# Fitting a minibinder to pufferfish interleukin-17C-2

The starting design is an 82-residue minibinder that lays four strands against interleukin-17C-2 from Takifugu. It rests mostly on the target's own strands, reaching nearby loops and short helices at the edges.

Target: MTISLGSLLLFGERPLCAGGSQCVSEDEANQRLERFHKNRPTPTFTDHQTTCEKVRQLFEDVAPQLKGEHMRQRSVSPWRYRIDHNINRSPADIAMAECLCKGCILEQKETHDYNSVSVTTHIKVLYKNPCPDDPGKYLMKHEYFKVSVGCICVEPKRSS

Starting design: MEIKVVSLEAKNAEEALRKLLRELEKLLKEIKGNAQIYLTAGFKDKETGDDYLLFMYVFVDSEDGDIEINVHVYRDIPRRRR

This is the structural model for those sequences.
Amino acid sequence: MTISLGSLLLFGERPLCAGGSQCVSEDEANQRLERFHKNRPTPTFTDHQTTCEKVRQLFEDVAPQLKGEHMRQRSVSPWRYRIDHNINRSPADIAMAECLCKGCILEQKETHDYNSVSVTTHIKVLYKNPCPDDPGKYLMKHEYFKVSVGCICVEPKRSS
Amino acid sequence: MEIKVVSLEAKNAEEALRKLLRELEKLLKEIKGNAQIYLTAGFKDKETGDDYLLFMYVFVDSEDGDIEINVHVYRDIPRRRR
């Protein structure tokens, strides 16, 4: 079951933004990226070394201090966060969930009777792309970027 | 851009949302610029025993004062009967 907040289109008289293909200088392009989302240093996630087996072992230990742990470590479909970095995009850094297991951790064991799959959402980003016929110039393009925000455990897709 | 992660457990969907929004409010007071906030809550349906995961992704644009909130709820595979 998925509940998503949809966008509402209200403006029938709004002009079309069809003329956004003008090439701009690199300085202008970088200024537009900075104005769209100001970047700040991104902290390094401490769980970059976490693996499926390490999380499975945490289930076995049942340590008291694991109560209230982050859902990403306690889920049957555990995940970690990694930074997706792209200097030609604003924001340049986006945290992305990555499923730690291919299967799911059930009864303190990874089972492949089920699959871990990513849960995604979308955010608006701004890209700086090279102009094909104008070296040193760039096109700026707004796009929706798919962001993985966590993982769920699902039954395998059946063969047809 | 600040990146924050929060997760918690709740008794049901209403409590999950209430708790996550309270945590979000705390984070918004601390954050002084653009931000990406990943909030997750787990809860169980008392009637069916089904497990659920609620994902809340929040994108803050401090220049415009805008906040985009995306909420998704999924039924998960039950961990184990208790």
């Amino acid at each position: 079951m998925t509940i998503s907040l949809g966008s509402l289109l209200l403006f029938g008289e709004r002009p079309l933004c069809a003329g956004g293909s003008q090439c701009v200088s690199e300085d202008e392009a970088n200024q537009r990226l900075e104005r769209f989302h100001k970047n700040r240093p991104t902290p390094t996630f401490t769980d970059h070394q976490t693996t499926c087996e390490k999380v499975r072992q945490l289930f076995e230990d049942v340590a008291p201090q694991l109560k209230g742990e982050h859902m990403r470590q306690r889920s049957v479909s555990p995940w970690r966060y990694r930074i997706d970095h792209n200097i030609n995009r604003s924001p340049a850094d986006i945290a992305m969930a990555e499923c730690l297991c291919k299967g799911c951790i059930l009864e303190q064991k990874e089972t492949h009777d089920y699959n871990s799959v990513s849960v995604t959402t979308h955010i608006k980003v701004l890209y700086k792309n090279p102009c094909p016929d104008d070296p040193g110039k760039y096109l700026m393009k707004h796009e929706y970027f798919k962001v993985s925000v966590g993982c769920i455990c699902v039954e395998p897709k059946r063969s047809s | 851009m600040e990146i924050k992660v929060v997760s918690l457990e709740a008794k049901n969907a209403e409590e999950a949302l209430r708790k996550l929004l309270r945590e979000l409010e705390k984070l918004l007071k601390e954050i002084k610029g653009n931000a990406q906030i990943y909030l997750t809550a787990g809860f169980k349906d008392k009637e069916t025993g089904d497990d659920y995961l609620l994902f809340m992704y929040v994108f803050v644009d401090s220049e415009d004062g805008d906040i985009e909130i995306n909420v998704h709820v999924y039924r998960d595979i039950p961990r184990r009967r208790r």

In the middle, the binder's Y38, F55, Y57 and Y74 cover a largely hydrophobic surface that includes the target's W79, Y81, V119, V149 and I152. The binder's S7, Q36, Y38 and D76 hydrogen-bond to the target backbone.

All structures and outcomes here are computed, not measured: changes in binding reflect how a structure prediction model rates each variant's interface. Each design is made from, and compared with, the best so far, called the template. Substitutions always refer to the binder.

## The first two strands and the fourth

With V5L and Q36F, the modelled interface deteriorates. L5 keeps valine's contact with the target's Y81 and adds F45. F36 lies against the target's P91, I94 and I123, but gives up glutamine's hydrogen bonds to the backbone of D93 and A95. Leaving those polar groups unpartnered may cost more than the new packing returns, though either substitution could be responsible.

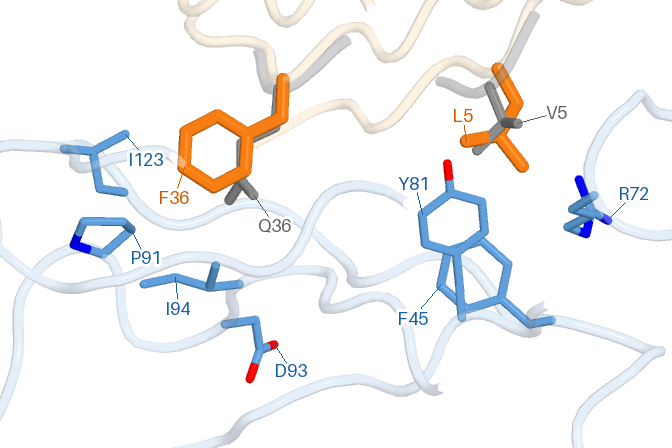
Q36F and V5L near the target's F45, Y81, P91 and I94, with old side chains in gray, new ones in orange and target residues in blue. The close-ups each come from a single predicted structure, whose polar contacts are dashed; only those that persist from model to model count as bonds in the text.

Q36R with R75H brings a large predicted loss, and the model cannot place the binder reliably. R75 has no consistent target contact to lose, so suspicion falls on position 36, where a longer, charged arginine may be unable to reproduce glutamine's backbone bonds.

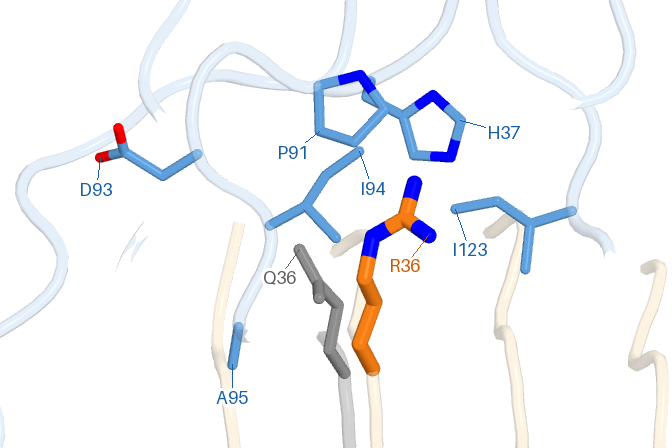
Q36R beside the target's D93, I94 and A95.

I69Y leaves predicted affinity about where it was. Neither isoleucine nor tyrosine at this strand 4 position engages the target consistently, so the template stays.

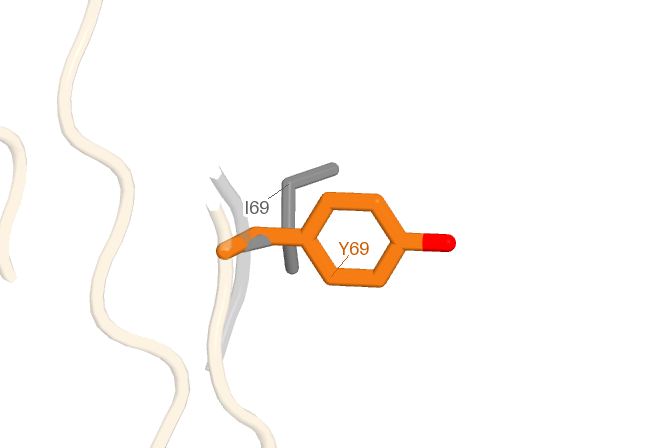
I69Y, with no target residue near enough to draw.

The design carrying G33E and N70S ranks higher and becomes the template. In a loop where glycine only grazes the target's R40, E33 lies along it and forms a salt bridge. S70 turns a packing contact with the target's T121 into a hydrogen bond. The binder's I3 and D61 also pick up the target's T42 and H37, respectively. Both substitutions supply a suitable polar partner, and their contributions cannot be separated.

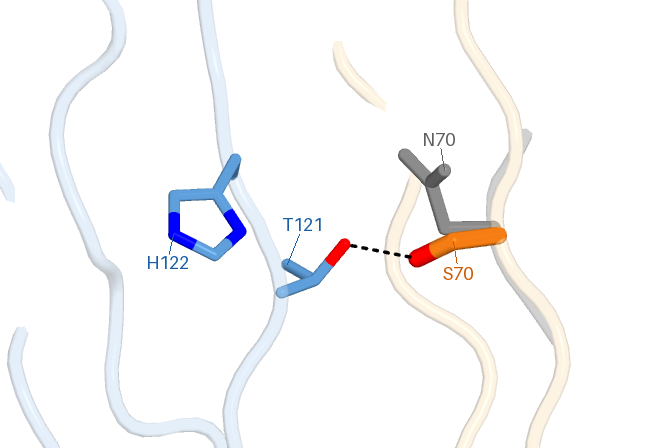
N70S next to the target's T121 and H122.

## The middle of the sheet and its surroundings

G42N underperforms in silico and is dropped. Glycine hardly reaches the target's M71, while asparagine touches it and hydrogen-bonds to R74. However, the binder's I3, S7 and F55 lose packing with the target's T42, M71 and V149, respectively. Despite small gains elsewhere, the added side chain seems to disturb the wider fit.

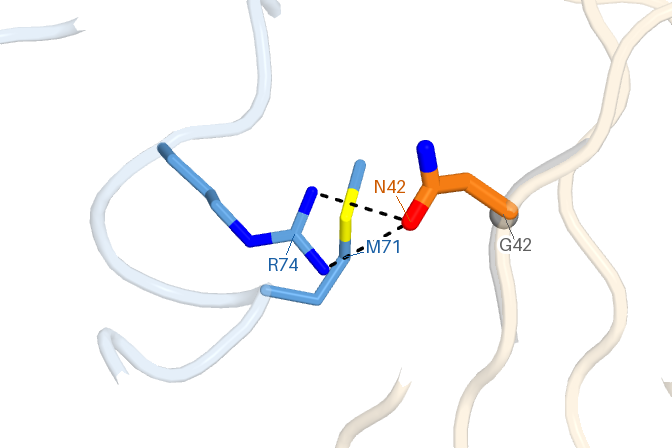
G42N alongside the target's M71 and R74.

Predicted affinity is far lower with F55V and R79M, and no dependable binding arrangement emerges. F55 spans the target's W79, V119, V149, G150 and I152, whereas R79 only brushes Y114. The likelier cause is that valine is too small to cover this hydrophobic patch.

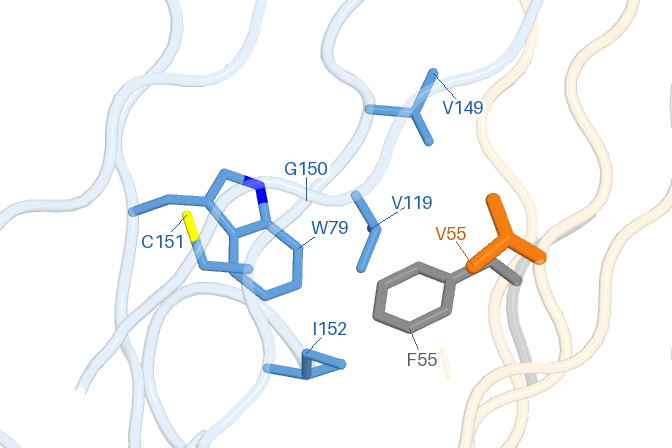
F55V over the target's W79, V119, V149 and I152.

Y38F gives a predicted gain and is carried forward. The ring still sits against the target's Y81, A95 and V149, but without the hydroxyl it no longer bonds to the A95 backbone. The binder's Q36 now nestles against A95 while releasing its bond to D93, and the binder's H72 reaches the target's V119. A purely nonpolar ring apparently suits this pocket better, even at the price of hydrogen bonds.

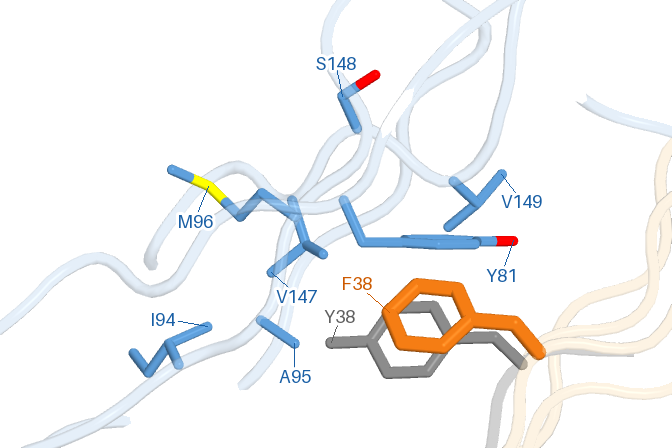
Y38F among the target's Y81, A95 and V149.

Y57W with P78T ranks about level with the template and is not kept. Tryptophan retains the target's T121, I123 and V149 but loses V147. T78 reaches the target's V76, L106 and C153, where proline has no steady partner. The binder's M1 gains hydrogen bonds while D76 loses its own, so the changes may cancel.

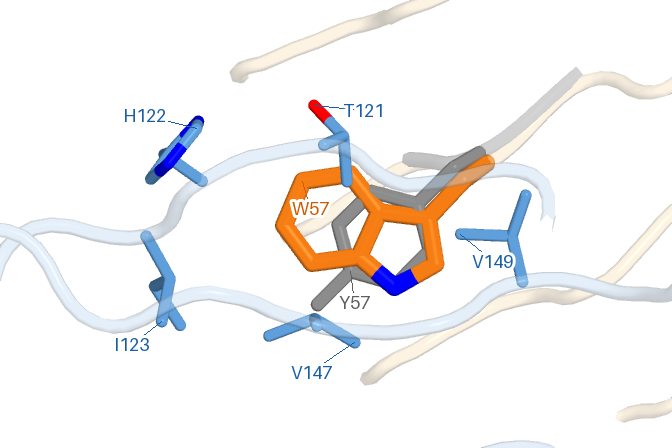
Y57W facing the target's T121, I123, V147 and V149.

The modelled interface deteriorates sharply with V5K and F55W, and the binder settles into a different position. K5 forms a salt bridge with the target's E69 but also approaches the positively charged R72. W55 keeps only V119 and V149 from phenylalanine's patch, and the binder's D76 loses its backbone bond to the target's C153. An oversized ring, charge repulsion or both could be responsible.

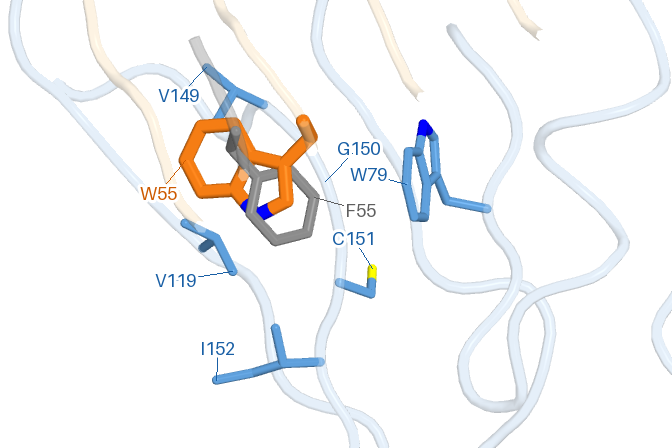
F55W near the target's W79, V119, V149 and I152.

## The rim

E33L with E68D makes no appreciable difference in silico, so the template stands. By now E33 only skims the target's R40, and leucine rests against it instead. Shortening E68 removes faint contacts with the target's H122, I123 and K124. A negative charge at position 33 therefore looks dispensable.

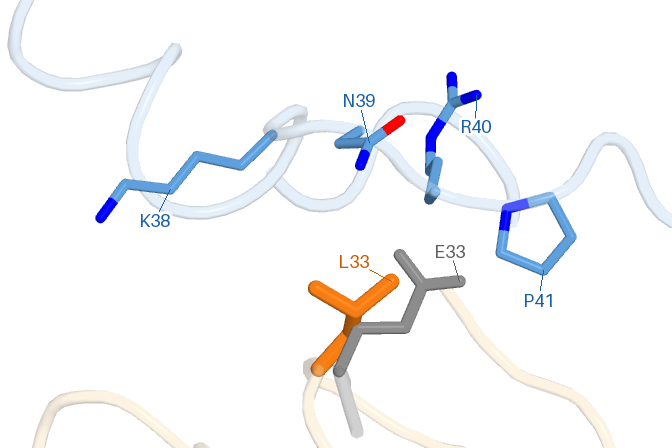
E33L by the target's K38, R40 and P41.

Predicted affinity also holds steady with V5I, which is not adopted. Isoleucine keeps the target's Y81 and adds F45 and H70. The site accommodates a slightly larger branched side chain, but the extra contact earns no clear benefit.

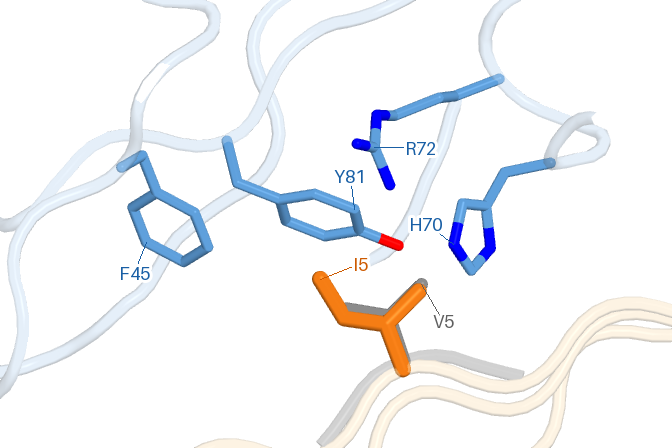
V5I amid the target's F45, H70 and Y81.

## The central pocket and the sheet's edges

F38N with Y74F ranks far lower. Asparagine still touches the target's Y81 but leaves A95 and V149, and the binder's Q36 slips off the target's I94. F74 keeps tyrosine's contacts with the target's V119 and I152. Putting a small polar group in the hydrophobic pocket at 38 is the more plausible cause.

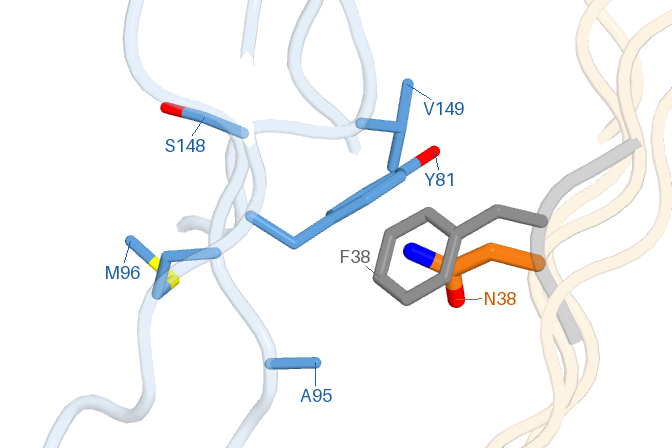
F38N near the target's Y81, A95 and V149.

S7D with D76A outperforms the template in silico and replaces it. Like serine, D7 touches the target's H70 and M71 and bonds to the M71 backbone. A76 makes a backbone-to-backbone hydrogen bond with the target's C153, whose backbone aspartate also bonded. Main-chain pairing may secure this edge better, but the contacts change little and neither substitution can be credited alone.

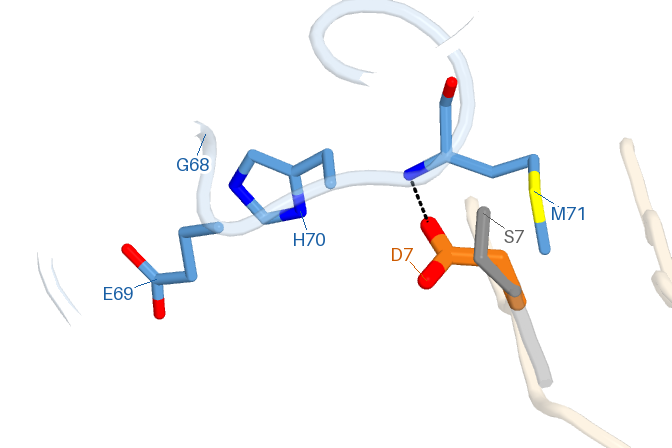
S7D beside the target's E69, H70 and M71.

Combining F38Y with E63D produces a large predicted loss. Tyrosine regains its bond to the target's A95 backbone and adds V147. The binder's Q36 recovers its bond to the target's D93 but stops packing against A95, and the binder's I3 loses the target's F45. Meanwhile, the shorter D63 scarcely reaches the target's K38, which glutamate lay against. Both substitutions may contribute.

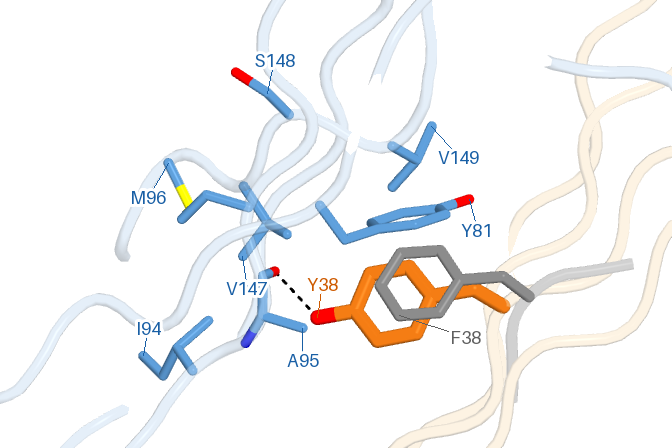
F38Y with the target's Y81, A95, V147 and V149.

With F38Y and Y74F, predicted affinity is lower. F74 again preserves its contacts, and Y38 again bonds to the target's A95. The binder's Q36 trades its own A95 bond for one to D93, while I3 loses the target's T42 and F45. This fits the earlier preference for phenylalanine at 38, although Y74F is never tested alone.

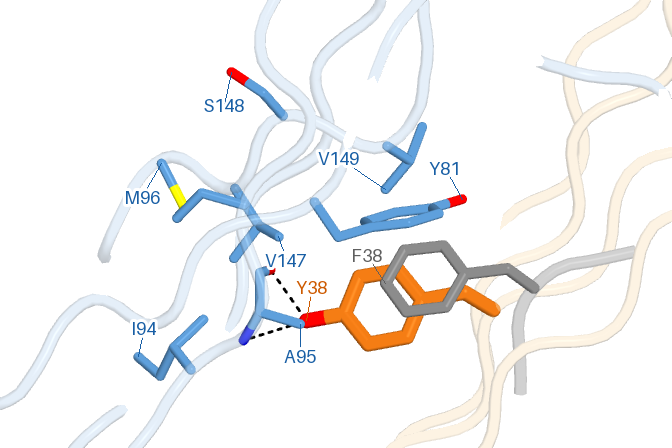
F38Y against the target's Y81, I94, A95 and V149.

## What this surface asks of a binder

The best design carries S7D, G33E, Y38F, N70S and D76A. It ranks far above the start, and its interface is predicted with confidence.

Final design: MEIKVVDLEAKNAEEALRKLLRELEKLLKEIKENAQIFLTAGFKDKETGDDYLLFMYVFVDSEDGDIEISVHVYRAIPRRRR

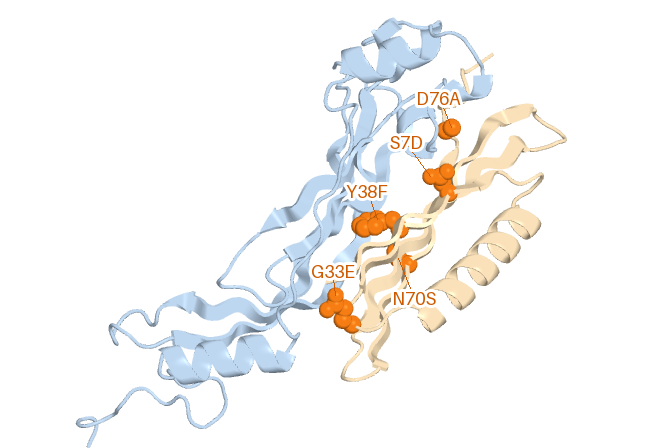
The final complex, with the target in pale blue, the binder in pale orange and side chains that differ from the start as orange spheres.

The predictions favor an aromatic core on the binder: F38 against the target's Y81, A95 and V149, and F55 across the patch from W79 to I152. The binder's Y57 and Y74 flank it, with tryptophan apparently tolerated at 57. Around this core, the predictions favor hydrogen bonds from the binder's D7, Q36, S70 and A76 to the target's M71, A95, T121 and C153, respectively. Binder position 5 accepts valine or isoleucine, and positions 33 and 69 appear flexible.

The clearest things to avoid in these models are a hydroxyl on the ring at 38 and asparagine in place of G42. Designs that shrink or enlarge F55, put asparagine at 38, replace Q36 or shorten E63 also rank lower, though each carries a second substitution. Extra contacts alone do not reliably give a predicted gain, so each new side chain should be judged by how the surrounding interface fits as well.